Client: How does a binder hold a site that mixes exposed hydrocarbon, open loop backbone and a cluster of acids? That is the problem this DUF2846 domain-containing protein poses.

The target: MKNFPFSVLLVSSLLTACVSANPEKAPHGGGPGSGSVVFYRTHSLQATLADAYIGTGDDYFLQLDEDEYTRVEVKGGFHQFRARAQGSVSSDTRVKVNPGETVCVEARPNYEELEWLAVPFVNAFIPSFVLEETPCPSAEEMSRWTRV

The starting design, a 70-residue helical minibinder: QLLEFFYDFYLYHFADELSAARDSKSRRRFLRKLRRARRRLEEPEGKNDSEIVRAEIRIIEAMIRIVEAL

Predicted complex (target, then binder):
């Protein structure tokens, strides 16, 4: 008998440590009573090498770089979204989307915890990104970004 | 401190993003981010020609070489 199960278990654990985005897991709306959420991210020196992974429930559906945005159709009501970077925990934000409404949500670096993000082991428990409901950016601002 | 700030967000994320960049598409996306960061540090407008900024550029160039070698 060979002891391959132990090695497979270790490799499987490492593989589950990485996050990936699956666009098919995006919220599904459309039709009467739906609204929209615009997720966007502006450029900043903080986290410029990282992607913001945005999700709902246990799944991530968006991998967002700086100067990128996407629009997602959702049912009207309350939605809970989360954001994280690779190697980081998620942060959660709840937004209400009224029918026919567009709500804008920015993925921002977690400026409040910058000093803790540099500390090994501690940074694993501090989210690198946060989501914040904001006034929607102007059409001029969004024209400089990439729709993903 | 500028080097501390540079470490907090440039260097801190490098290892995690590198380990996640497992295929050629992911590596090209990561290289785009690294090259973008280099360009921002090289921009001349209002820029000090300080030793710290030149060191930051050299570090990013080393990161690019690491990813290109994979």
């Amino acid at each position: 008998m060979k002891n391959f199960p132990f090695s497979v278990l270790l490799v499987s654990s490492l593989l589950t440590a990485c996050v990936s985005a699956n666009p098919e897991k995006a919220p599904h709306g459309g039709g009467p009573g739906s609204g929209s959420v615009v997720f966007y991210r502006t450029h900043s020196l903080q986290a410029t090498l990282a992607d913001a992974y945005i999700g709902t429930g246990d799944d991530y559906f968006l991998q967002l770089d700086e100067d990128e945005y996407t629009r997602v159709e959702v049912k009207g009501g309350f939605h809970q979204f989360r954001a994280r970077a690779q190697g980081s925990v998620s942060s959660d934000t709840r937004v209400k989307v009224n029918p026919g409404e567009t709500v804008c949500v920015e993925a921002r670096p977690n400026y409040e915890e910058l000093e803790w993000l540099a500390v090994p082991f501690v940074n694993a428990f501090i989210p690198s990104f946060v989501l914040e409901e904001t006034p929607c950016p102007s059409a001029e601002e969004m024209s400089r970004w990439t729709r993903v | 401190q500028l080097l501390e700030f540079f470490y907090d967000f440039y260097l801190y994320h490098f290892a995690d993003e590198l380990s996640a960049a497992r295929d050629s598409k992911s590596r090209r996306r990561f290289l785009r981010k690294l090259r973008r960061a280099r360009r921002r540090l090289e921009e001349p407008e209002g820029k000090n020609d300080s030793e710290i900024v030149r060191a930051e550029i050299r570090i990013i160039e080393a990161m690019i070489r690491i990813v290109e070698a994979l």

Consultant: Each surface has its own chemistry: hydrocarbon can be buried, backbone can form hydrogen bonds, and acids can pair with positive charge. Every structure and binding effect here comes from a prediction, with no laboratory measurement behind it.

Client: Each round is compared with the incumbent, the best design so far. Binder E17, in helix 1, touches target A50 and hydrogen-bonds to the backbone of D51, close to that residue's negative charge. Binder R32, in helix 2, pairs with target D65. Before I order E17V+R32K, does it hurt binding?

Consultant: No, it is predicted to be essentially neutral, so the incumbent stays. Neither new residue keeps a steady contact. The pose shifts, and new contacts with target H43, Q86 and S128 may offset the losses.

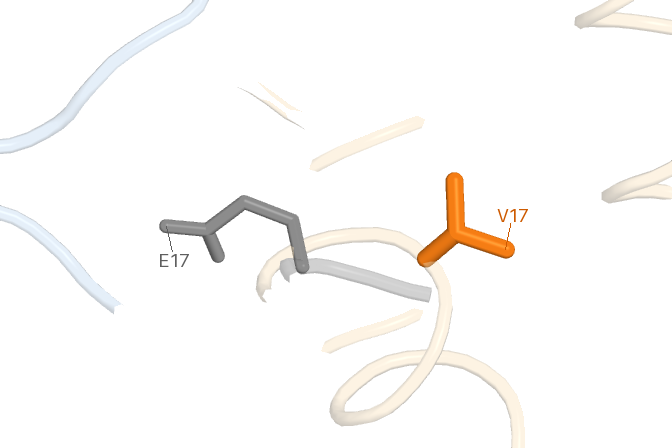
E17V, with the old binder laid onto the new pose and no target residue near enough to draw; close-ups show old side chains in gray, new in orange and target residues in blue. Dashes in these pictures mark polar contacts in a single prediction; some don't hold up in repeat predictions, and the text doesn't count them.

Client: Can E17D, shortening that same acid beside target A50 and D51, out-bind the incumbent?

Consultant: No, it is predicted to fall short. Aspartate only grazes target L49, A50 and Q86, and binder Y10 loses target L45 and T48. It probably keeps the cost of a negative charge without the reach for the hydrogen bond.

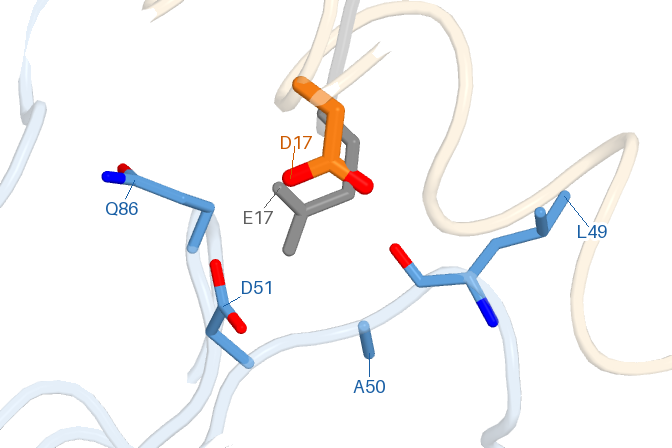
E17D with target L49, A50, D51 and Q86.

Client: Binder D16, in helix 1, rests against Q86 in a target loop. Predict which way D16N shifts affinity.

Consultant: Upward; predicted affinity rises, making this the new incumbent. Asparagine hydrogen-bonds to the backbone of target Q86 and lies against Q86 and G87. Its amide can donate a hydrogen bond, which a charged aspartate cannot, and that likely suits exposed backbone.

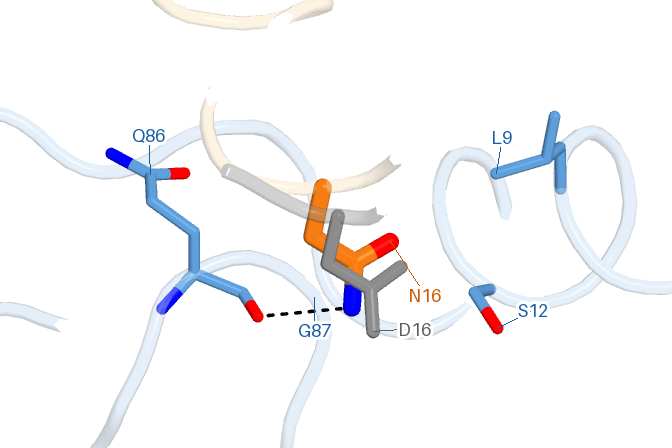
D16N with target Q86, G87, L9 and S12.

Client: In this incumbent, binder R32 has no steady target contact. Should I prioritize R32F?

Consultant: There is no particular reason to; predicted binding is about unchanged. The ring just brushes target D65, and we keep arginine.

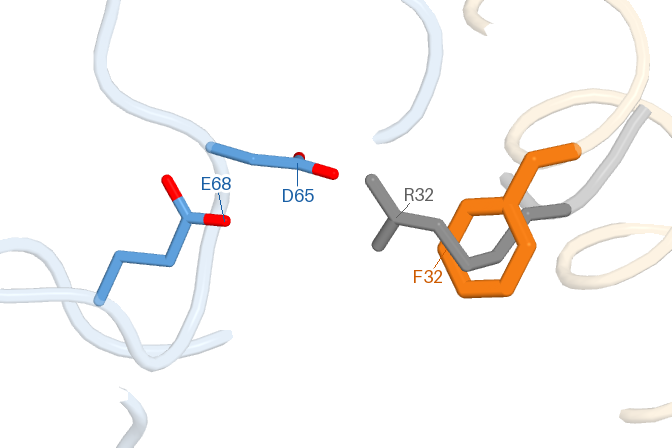
R32F with target D65 and E68.

Client: Binder F5, early in helix 1, sits against A118 on a target helix. Would F5M strengthen the grip?

Consultant: No, modelled binding stays roughly where it is, so F5 remains. Methionine touches target L114 instead, apparently trading one hydrophobic contact for another.

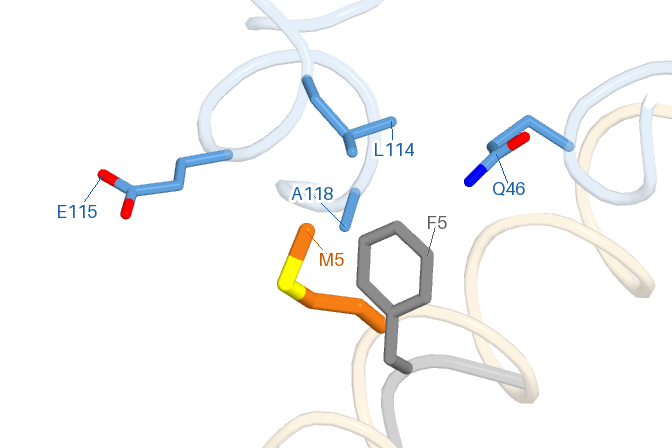
F5M with target Q46, L114, E115 and A118.

Client: Binder D8, a turn along, only skims target A118. True or false: the D8V variant binds less tightly than the incumbent.

Consultant: False; it is predicted to bind more tightly and becomes the incumbent. Valine nestles against target L114, L117 and A118. A charge is costly to strip of water, so a compact hydrocarbon probably fits this greasy patch better.

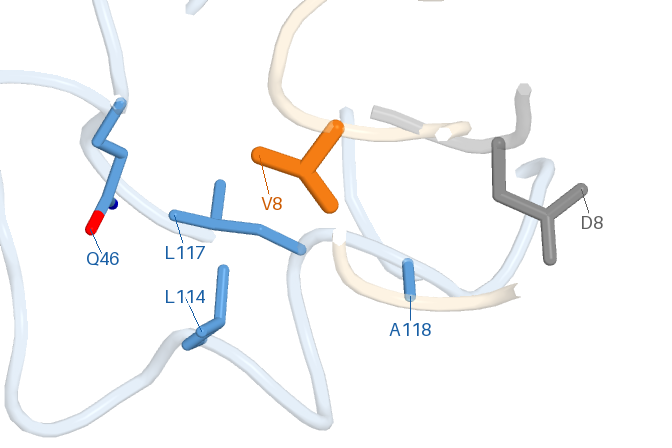
D8V, the old binder laid onto the new pose, with target Q46, L114, L117 and A118.

Client: Binder H13, midway along helix 1, leans on target A50. Before H13Q goes on the order sheet, does it hurt?

Consultant: Yes, predicted binding suffers, and histidine stays. Glutamine gains a hydrogen bond to the backbone of target Q46 but gives up A50. The ring's fit seems worth more than that bond.

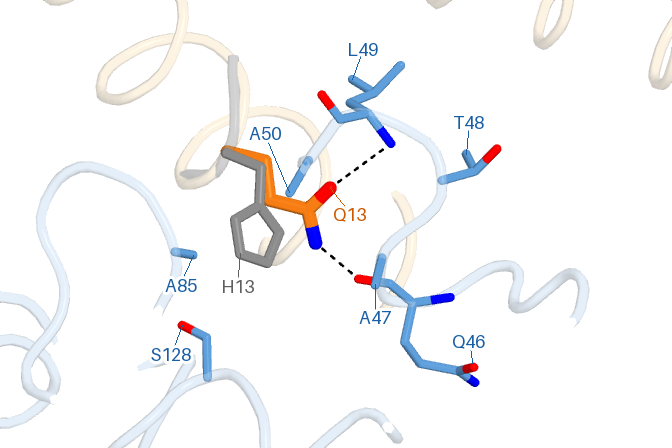
H13Q with the target's Q46 to A50 loop, A85 and S128.

Client: In helix 2, binder R36 forms salt bridges with target D65 and E66 and hydrogen-bonds to the T48 backbone. Binder R40 also bonds to T48 and pairs with E66. Can R36E+R40M out-bind the incumbent?

Consultant: No, it falls far short in the prediction. Glutamate finds no steady partner, and methionine lies against target H43. Removing both positive charges and adding an acid near acids probably explains the drop, though this round cannot divide the blame.

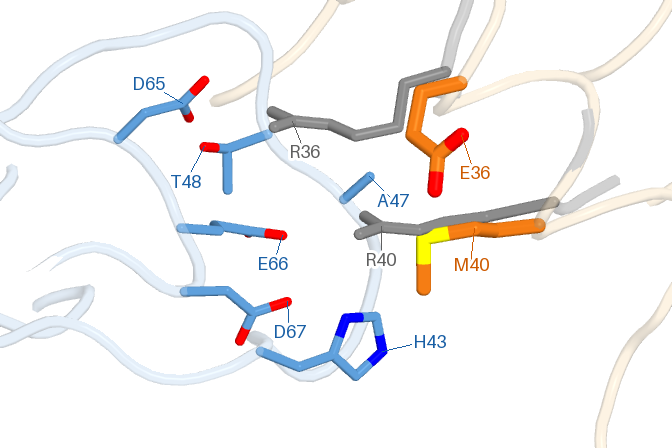
R36E+R40M with target H43, T48, D65, E66 and D67.

Client: Binder E17 now touches target Q86 as well as A50, and still bonds to the backbone of the like-charged D51. Which way does E17K move affinity?

Consultant: Downward; predicted affinity drops steeply, so E17 stays. Lysine forms a salt bridge with target D51 and keeps Q86, but loses A50 and the backbone bond. Binder R29 and K33 already pair with D51, so another positive charge may crowd them. The lost bond alone cannot explain it, since the valine variant ties without it.

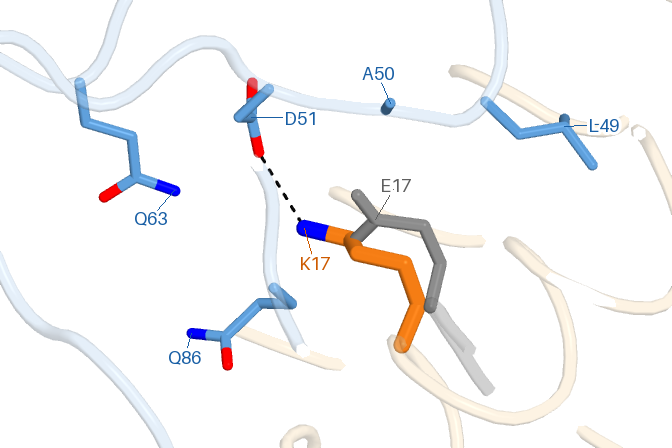
E17K with target L49, A50, D51, Q63 and Q86.

Client: Binder F14, in helix 1, has only a glancing contact with target L49. Should I prioritize F14L?

Consultant: No, deprioritize it; computed binding falls sharply. Leucine sits more firmly on target L49, yet binder L34 loses L49 and binder N16 loses target G87. The larger ring may brace the binder's helices and so position other contacts.

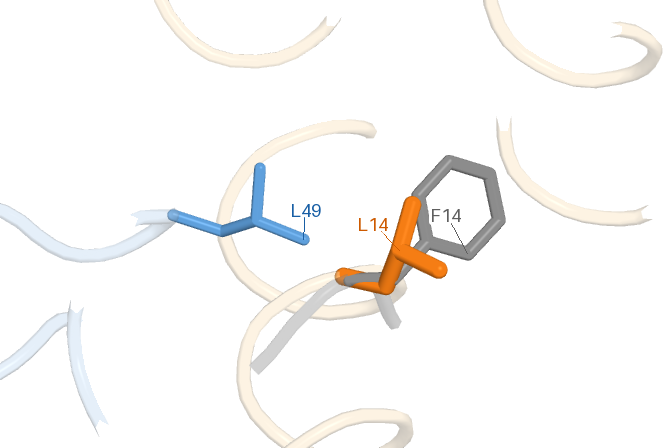
F14L with target L49.

Client: Binder A20, a turn beyond E17, shares its contact with target Q86. Would E17A+A20I, which also removes the acid beside target A50 and D51, tighten the grip?

Consultant: No, the predicted grip weakens greatly, and both are dropped. Neither new residue holds a steady contact, and binder N16 loses its bond to the target Q86 backbone. Isoleucine may be too bulky beside that loop, but its effect cannot be separated from the loss of E17.

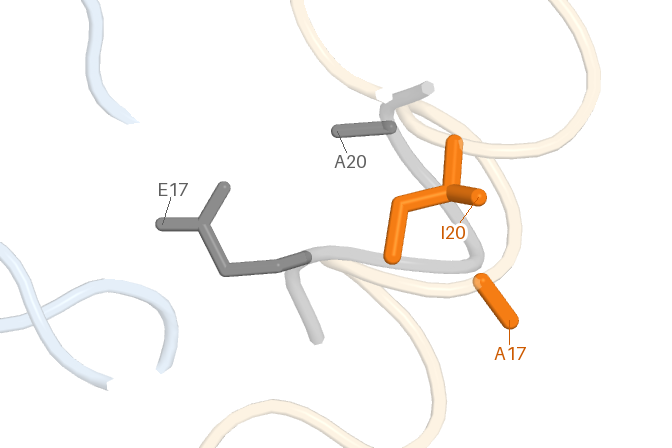
E17A+A20I, the old binder laid onto the new pose, with no target residue near enough to draw.

Client: Take binder R40 alone, with its hydrogen bond to target T48 and salt bridge to E66. True or false: the R40A variant binds less tightly than the incumbent.

Consultant: True, it is predicted to bind less tightly, so arginine stays. Alanine touches target L45, and helix 1 picks up contacts elsewhere, but these apparently cannot replace the polar ones. That fits the decline with R36E+R40M.

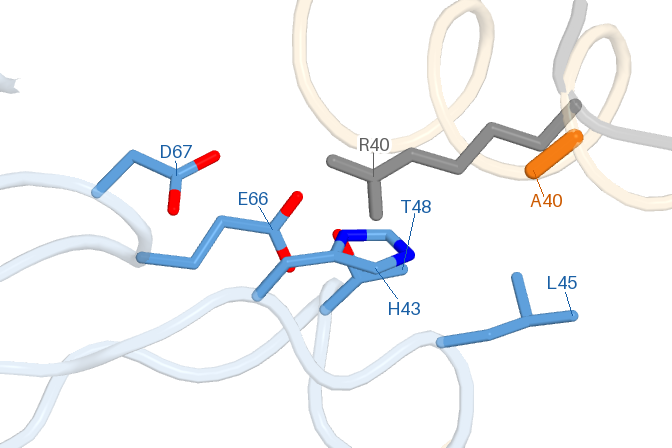
R40A with target H43, L45, T48, E66 and D67.

Client: Binder S26, in helix 2, has no lasting target contact. Before I order S26D, does it hurt?

Consultant: No, it is essentially neutral in the prediction. Aspartate makes no steady contact either, which probably explains the tie. Serine stays.

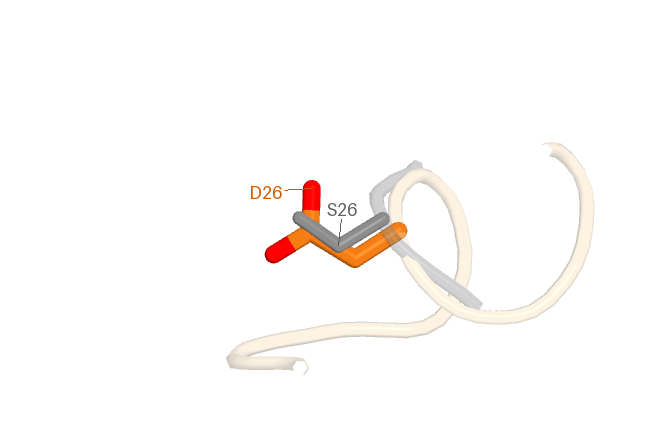
S26D, with no target residue near enough to draw.

Client: In helix 1, binder F9 lies against target Q46, while binder Y10 grazes target L45 and L49. Can F9I+Y10L out-bind the incumbent?

Consultant: Yes, it is predicted to, and it takes over. Isoleucine keeps target Q46 and adds L114, L117 and A118, while leucine settles on L49. Binder F14 also closes on L49 and binder Y12 bonds to the target N123 backbone, though binder R40 loses its bond to T48. Smaller aliphatic side chains may let the helix seat more snugly, but the credit belongs to the pair.

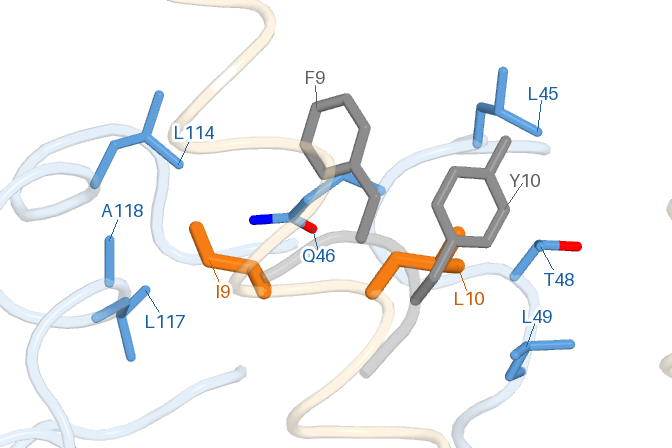
F9I+Y10L with target L45, Q46, L49, L114, L117 and A118.

Client: In this incumbent, binder F5 touches target E115 and A118. Predict how F5M shifts affinity here.

Consultant: In neither direction; affinity is likely unchanged. Methionine keeps both contacts, and binder R40 gains a hydrogen bond to target H43. Either hydrophobic side chain seems adequate, and F5 stays.

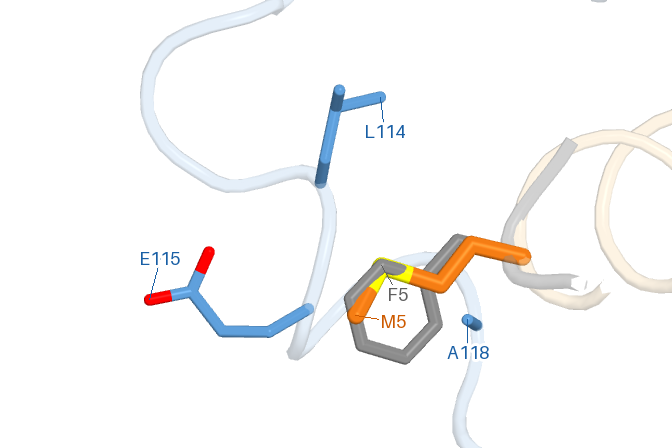
F5M with target L114, E115 and A118.

Client: Its neighbour, binder F6, rests on target Q46. Does F6D deserve priority?

Consultant: Not particularly; predicted binding is about the same, so F6 stays. Aspartate touches target L45 and Q46. The position may be exposed enough for a charge to remain hydrated.

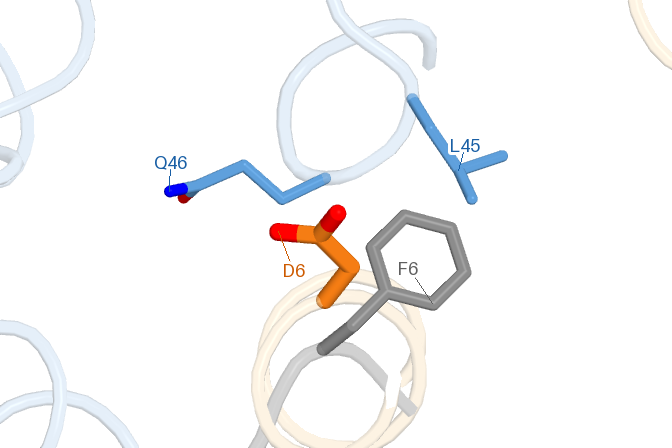
F6D with target L45 and Q46.

Client: Binder Y12, in helix 1, hydrogen-bonds to the backbone of target G87 and N123 and lies against N123. F5 still meets target E115 and A118. Would F5M+Y12R strengthen the grip?

Consultant: No, computed binding stays roughly level, and neither is kept. Arginine reproduces tyrosine's contacts, and methionine adds target L114. Position 12 seems to accept either long hydrogen-bond donor.

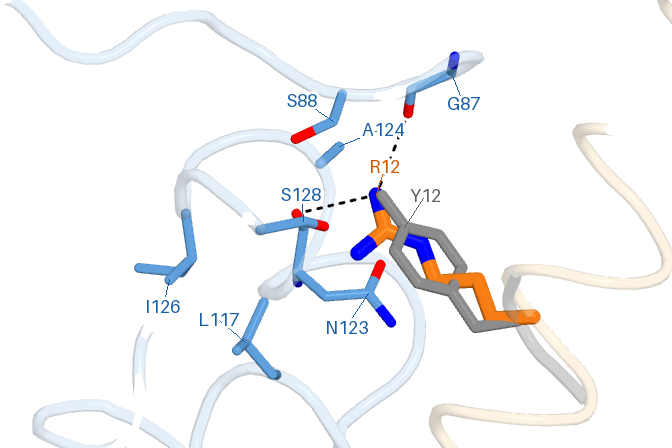
Y12R with target G87, S88, L117, N123, A124, I126 and S128.

Client: Binder V53, in helix 3, makes no steady contact with the target. True or false: the V53A variant binds less tightly than the incumbent.

Consultant: False; predicted binding is roughly equal. Alanine likewise stays clear of the interface, and valine remains.

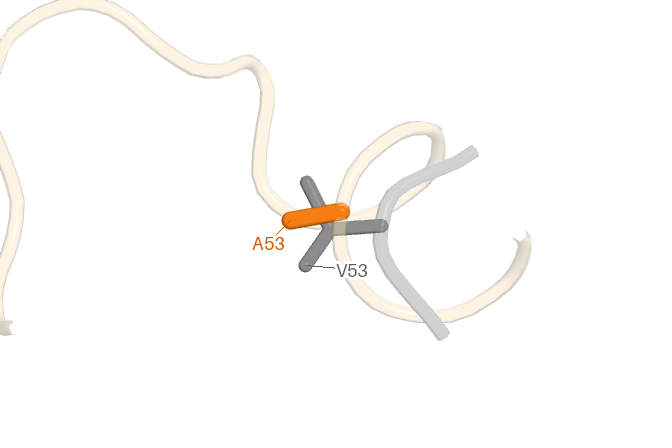
V53A, with no target residue near enough to draw.

Client: Which design is best overall?

Consultant: The one carrying D8V+F9I+Y10L+D16N. It is predicted to bind far better than the start, with a confidently modelled interface.

Its sequence: QLLEFFYVILLYHFANELSAARDSKSRRRFLRKLRRARRRLEEPEGKNDSEIVRAEIRIIEAMIRIVEAL

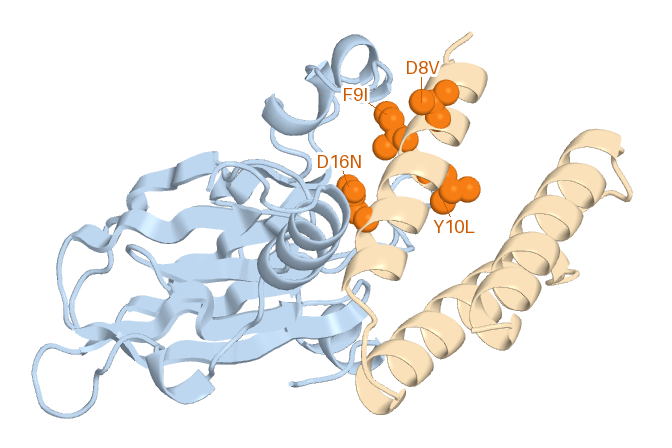
The final complex, with the target pale blue, the binder pale orange and side chains that differ from the start as orange spheres.

Client: So what does this target want from a binder?

Consultant: The predictions favor compact aliphatic side chains at binder positions 8, 9 and 10, facing the target's L114, L117 and A118 patch and L49, with the rings of H13 and F14 kept beside target A50 and L49. At the target's Q86 loop they favor a neutral amide at binder position 16 and, less certainly, a small residue at 20. Glutamate is the safest choice at 17.

On helix 2 they favor keeping arginine at 40 and probably 36, opposite target D65 and E66. Binder R29 and K33 pair with target D51 but are never varied. Positions 5, 6, 12, 26, 32 and 53 tolerate the substitutions tried.

They argue against an acid facing the hydrophobic patch, aspartate or lysine at 17, and stripping positive charge from 36 and 40. Nor should one new contact be trusted on its own: H13Q, E17K and F14L each gain one, and each is predicted to bind worse.